# Mutating a minibinder against a DUF3293 protein

The target was a DUF3293 domain-containing protein from Actinomycetospora.

Target sequence: MAERVERFAGYAQARLRVRWHGGGTTELRPADEGTGDFPFDGPVHVLTAHNPGPERLDAAENQRRQEALVAELPAEVETWCGDAGAVDGSHVEESVVVRRLSDETAVALAARYGQDAIFRWTAEAWSILPCDGGEPLHRGWRTRSVGSGRGDRPD

Starting binder sequence: MFAMTKEEIKKAEERYKKFSKIYEAKKPLFEELVERVSSGEIELTEDVKELLKELKFLSPNLASPLGVAEEDIERLEELADKIDELLKKH

Folding the sequences together gives this model.
């Protein structure tokens, strides 16, 4: 229980990097207040199969798990590659950013891969969603974009 | 999902302390830019927009003790230099 609380505190500090289809990247950093640009047409979820719970798996197993998770996504969703982890780059987990997935489906999928939380990003909040039905933690965010990607979408 | 080691936390706390010290020393400079842009004294050109965007990106690091990268410290110093030069021209 105490270890879970510490893990969630760490999740609250994580950064997301999104790699756009046309190139370029957007980095999201959580913030206590305030919102930055929101570069998607609607809510997205950030899912990883890496390192279930407190476990650390080797790179090959993490890659296999991530490929399996992505293969389970419904055909109609939109996806982007990304990663999440420590701001200083000391821990990085490959992730998939998914649009058009319900909270319930996203949480259930991540839970099957042993995750105790996922991220959700909307125009209103950067959120940590517990996979056990606990209360979400909502944060603001700020972004930084590099290259010709969709980080600062005109719409 | 990831968890930081004790060594990584200690390094992050050192970066936070360094970042905070620099930010507080430069805060009057940042506030001057915001005020002079808001009043219309400094025109909101693309260069000025980029400086304000970077300032907005970096400022929440003060509320996130484990969220400061070494590159953020360098970016903050560069940002302060660019703002100082811009303000001297106006």
């Amino acid at each position: 229980m105490a270890e879970r609380v510490e893990r969630f505190a760490g999740y609250a500090q994580a950064r997301l990097r999104v790699r756009w289809h046309g190139g370029g990247t957007t980095e999201l950093r959580p913030a206590d207040e305030g919102t930055g640009d929101f570069p998607f047409d609607g809510p997205v979820h950030v899912l990883t199969a890496h390192n279930p719970g407190p476990e650390r798996l080797d790179a090959a197993e993490n890659q296999r798990r991530q490929e399996a998770l992505v293969a389970e996504l419904p055909a109609e969703v939109e996806t982007w590659c990304g990663d999440a982890g420590a701001v200083d780059g000391s821990h990085v987990e490959e992730s998939v950013v998914v649009r058009r997935l319900s909270d319930e489906t996203a949480v259930a999928l991540a839970a099957r891969y042993g995750q105790d939380a996922i991220f959700r990003w909307t125009a209103e909040a950067w959120s940590i969603l517990p996979c056990d039905g606990g209360e979400p933690l909502h944060r603001g965010w700020r972004t930084r974009s590099v290259g010709s990607g969709r980080g600062d979408r005109p719409d | 999902m990831f968890a930081m080691t004790k060594e990584e936390i200690k390094k992050a706390e050192e970066r936070y302390k360094k970042f905070s010290k620099i930010y507080e020393a430069k805060k009057p400079l940042f506030e001057e830019l915001v005020e002079r842009v808001s009043s219309g004294e400094i025109e909101l050109t693309e260069d000025v927009k980029e400086l304000l965007k970077e300032l907005k990106f970096l400022s929440p690091n003060l509320a996130s003790p484990l969220g400061v990268a070494e590159e953020d410290i360098e970016r903050l110093e560069e940002l302060a230099d660019k703002i100082d030069e811009l303000l001297k021209k106006h």

Nothing was measured in the lab, and all structures and outcomes here are computed predictions.

## Round 1: D72M

The prediction for D72M was that binding went sharply down. In the binder's third helix, D72 had formed a salt bridge with target R29. With methionine there, the complex could not be modelled reliably. A neutral side chain cannot balance arginine's charge, so the lost pairing was the likely cause. The starting sequence remained the working design.

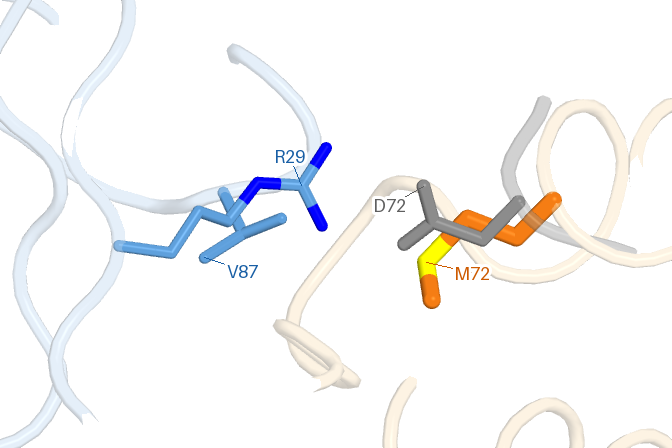
D72M laid onto the earlier design's pose near target R29 and V87, with the old side chain gray, the new one orange and target residues blue. The close-ups each come from a single predicted structure, whose polar contacts are dashed; the text counts only contacts that most of the models share.

## Round 2: F2Y

When F2Y was introduced, predicted binding held steady. F2, in the binder's N-terminal loop, lay against target H91 and hydrogen-bonded through its backbone to target E93. Tyrosine kept both interactions and also reached target R56, while binder E71 lost its salt bridge to target R29. The extra hydroxyl seemed to offer no net benefit, and F2 stayed.

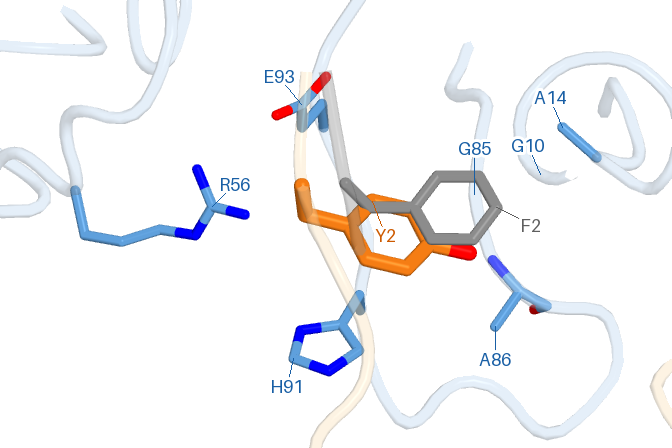
F2Y with nearby target residues, including R56, H91 and E93.

## Round 3: M1G

For M1G, the computed result was a loss relative to the working design. The binder's first residue had nestled against target Y11 and F119, with a backbone hydrogen bond to target N51. The glycine variant could not be placed with confidence. Methionine's greasy side chain had probably helped tether the terminus to those aromatic rings, and it was retained.

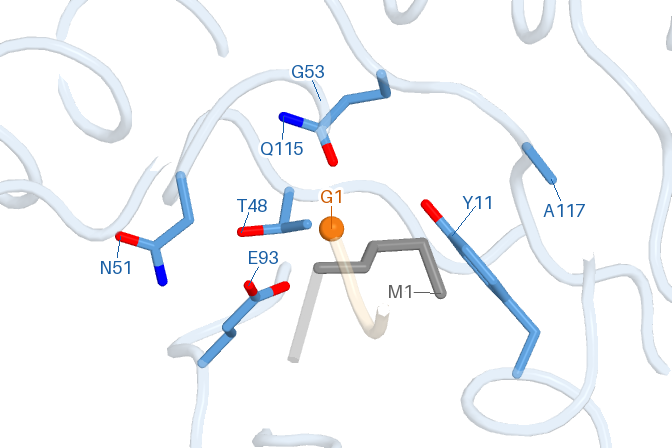
M1G near target Y11, N51 and E93.

## Round 4: E8D

Predicted binding strength for E8D seemed level with the working design. E8, in the binder's first helix, touched target S90 and H91 and hydrogen-bonded to the histidine. The shorter aspartate gave up the packing but kept the bond, suggesting that the packing contributed little. E8D was not adopted.

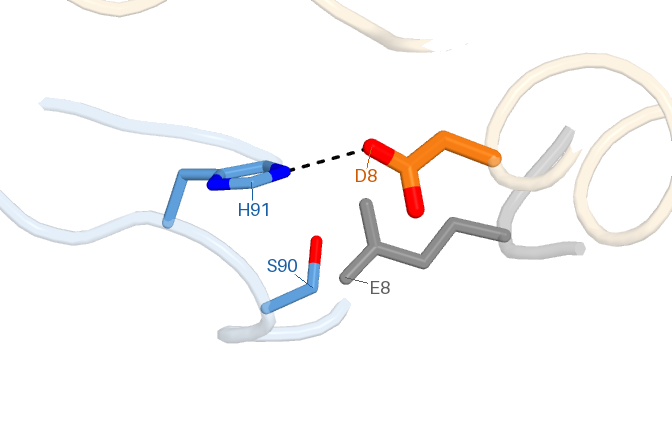
E8D beside target S90 and H91.

## Round 5: G67Q

With G67Q, predicted affinity improved. G67, in the loop between the binder's second and third helices, had only grazed target Q13, R29 and V87. Glutamine hydrogen-bonded to the side chain and backbone of Q13 and rested against target P30, while its own backbone bonded to R29. An amide can both donate and accept hydrogen bonds, which plausibly suited this polar site. Although binder R15 stopped packing against target D88, G67Q joined the working design.

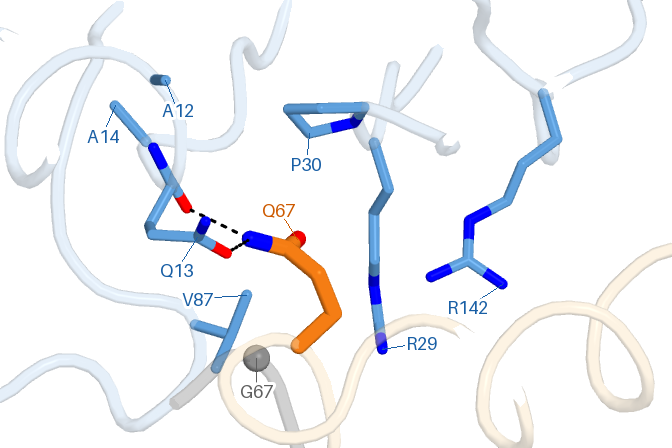
G67Q among target Q13, R29, P30 and V87.

## Round 6: A69I

The prediction for A69I was that binding stayed flat. In the same binder loop, alanine had made only light contact with target R29 and V87. Isoleucine pressed against target V87 and D88, but binder E8 lost a hydrogen bond to target S90, and binder E71 lost its salt bridge to R29. Gains and losses may have cancelled, and A69 was kept.

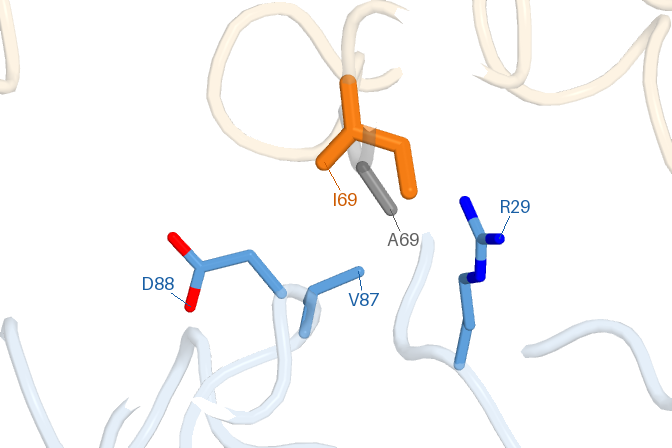
A69I near target R29, V87 and D88.

## Round 7: S64E

Introducing S64E improved predicted binding by a large margin. The binder's loop serine had merely brushed target P30, A31 and D32. Glutamate, longer and negatively charged, formed a salt bridge with target R139, which apparently outweighed sitting near the acidic D32. Nearby, binder Q67 traded its hydrogen bond to the backbone of target Q13 for one to that of P30. The working design became G67Q+S64E.

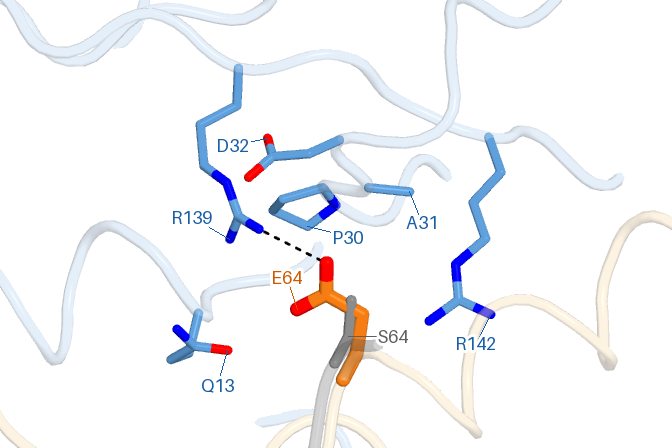
S64E with target A31, D32 and R139 among its neighbours.

## Round 8: A69K

For A69K, the computed result was a heavy loss of binding. Like alanine, lysine touched target V87, but it also brought a positive charge close to target R29 and R144. Binder E71 lost its salt bridge to R29, though that had also happened with the harmless A69I. Repulsion from the arginines was therefore the more plausible explanation, and the mutation was dropped.

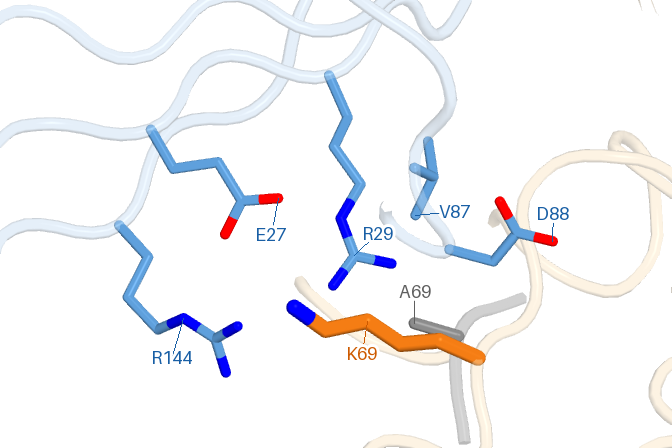
A69K near target R29, V87 and R144.

## Round 9: T45I

The T45I variant seemed on a par with the working design in predicted binding. Neither threonine nor isoleucine at this binder loop position made lasting contact with the target, so there was probably little to gain. T45 stayed.

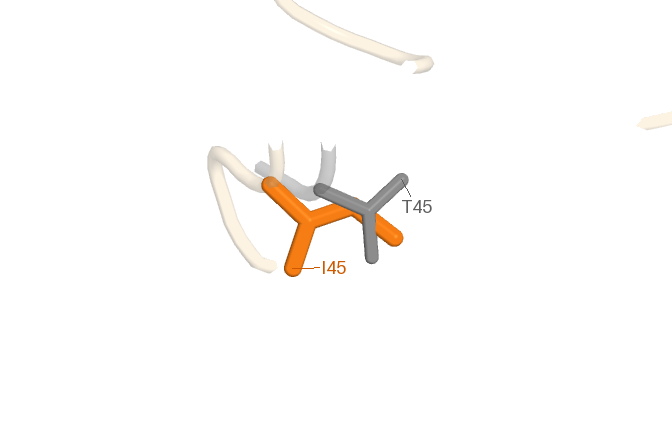
T45I, with no target residue close enough to be drawn.

## Round 10: E71L

With E71L, predicted affinity was maintained. E71, in the binder's third helix, had paired with target R29 while lying near the like-charged target E27. Leucine had no consistent target contact. Removing an attraction and a repulsion together may have evened out, in contrast to the costly loss of neighbouring D72. The working design kept E71.

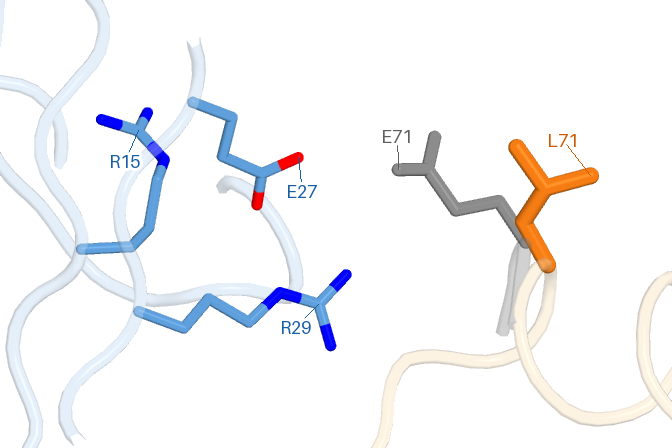
E71L near target R15, E27 and R29.

## Round 11: F2L

The prediction for F2L was that binding barely moved. Phenylalanine had leaned on target H91, whereas leucine contacted target N51, H91 and E93. Its backbone bonded to E93 as binder M1 lost the equivalent bond. Together with F2Y, this suggested that the position accepted various bulky side chains, aromatic or not. F2 was retained.

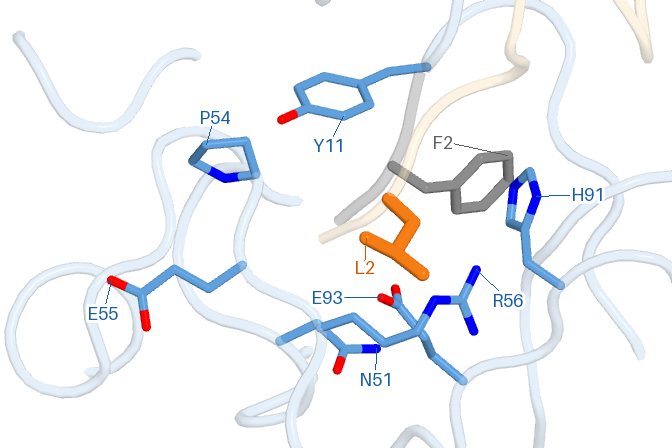
F2L among target N51, H91 and E93.

## Round 12: Q67M

When Q67M was introduced, predicted binding declined. Binder Q67 had been hydrogen-bonding to target Q13, R142 and the backbone of P30. Methionine kept the backbone bond to target R29 and fitted against target Q13, R29, P30 and V87, but lost the side-chain hydrogen bonds. Since glutamine outperformed both glycine and methionine, its polar amide probably mattered more than filling space. Q67 stayed.

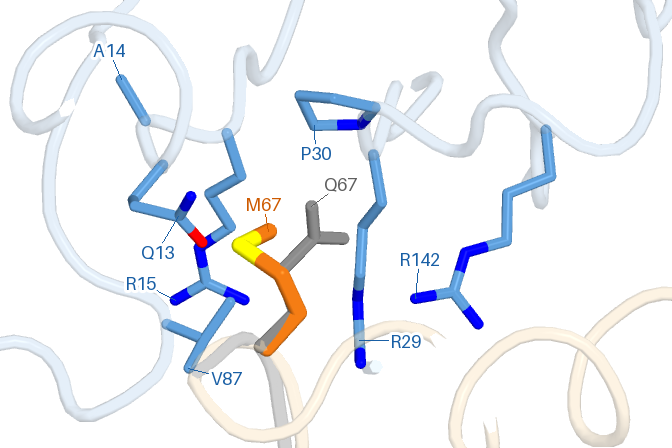
Q67M surrounded by target Q13, R29, P30 and R142.

## Round 13: E8K

For E8K, the computed result was a gain in binding. Binder E8 had hydrogen-bonded to target S90 and H91, and lysine kept only the bond to S90. The binder's N-terminus also rearranged: M1 left target Y11 and F119, while F2 settled against target G10, Y11 and A14. The contacts of lysine itself did not explain the gain, which may have come from this repacking. E8K was carried forward.

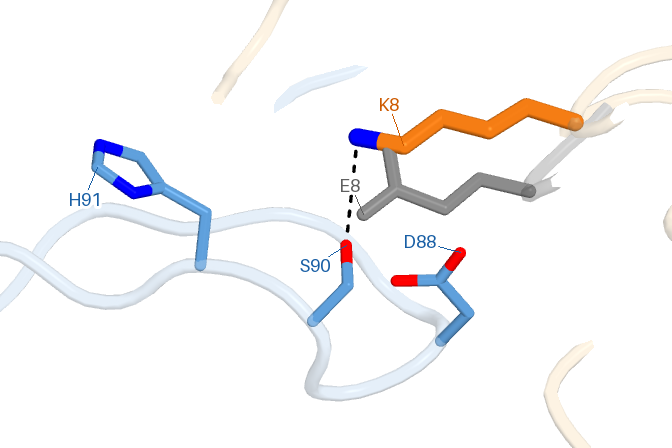
E8K near target D88, S90 and H91.

## Round 14: P60I

Predicted binding strength for P60I seemed no different from that of the working design. At this position in the binder's second helix, both proline and isoleucine lay against target R142. Either nonpolar side chain apparently served, and P60 was kept.

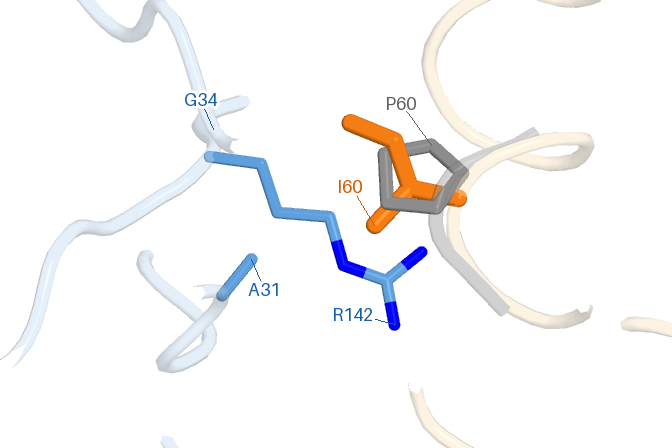
P60I near target A31 and R142.

## Round 15: V68L

With V68L, predicted affinity worsened greatly. The binder's loop valine had only skimmed target V87, and leucine made similarly faint contact with target V87 and R29. Binder E71 lost its salt bridge to R29, but that loss had been tolerated before, so the contacts did not account for the drop. Leucine might have disturbed the loop's shape. V68 stayed.

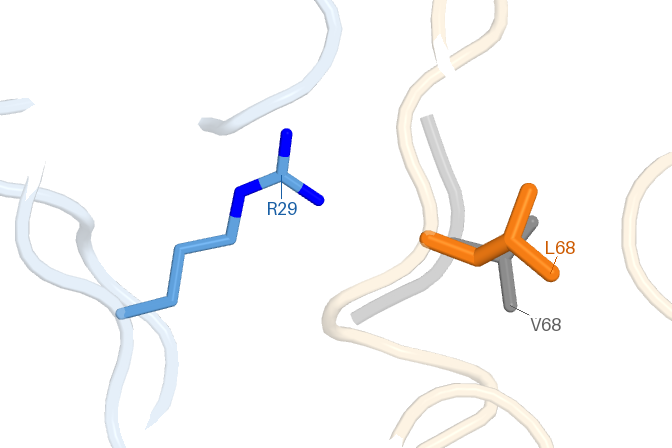
V68L beside target R29.

## What the target wants from a binder

The best design was G67Q+S64E+E8K, predicted to bind far better than the start and with a confidently modelled interface.

Final binder sequence: MFAMTKEKIKKAEERYKKFSKIYEAKKPLFEELVERVSSGEIELTEDVKELLKELKFLSPNLAEPLQVAEEDIERLEELADKIDELLKKH

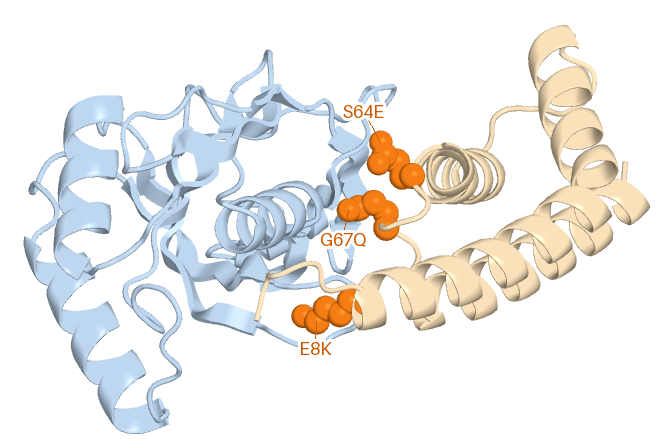
The final complex, with the target pale blue, the binder pale orange and side chains that differ from the start as orange spheres.

The predictions favored acidic side chains facing the target's arginines, with binder D72 at target R29 and binder E64 at target R139. At binder position 67 they favored an amide able to hydrogen-bond around target Q13, and at position 8, lysine over glutamate. They also appeared to favor a bulky hydrophobic residue against target Y11, supplied first by binder M1 and finally by F2. Binder F57 lay across target R29 and R142 through R144, and binder E54 paired with R144, but neither was mutated, so their importance remained untested.

Binder positions 2, 45, 60 and 71 tolerated substitutions, and position 69 accepted alanine or isoleucine. The predictions argued against a positive charge at 69, methionine in place of D72 or Q67, glycine in place of M1, and enlarging V68 to leucine.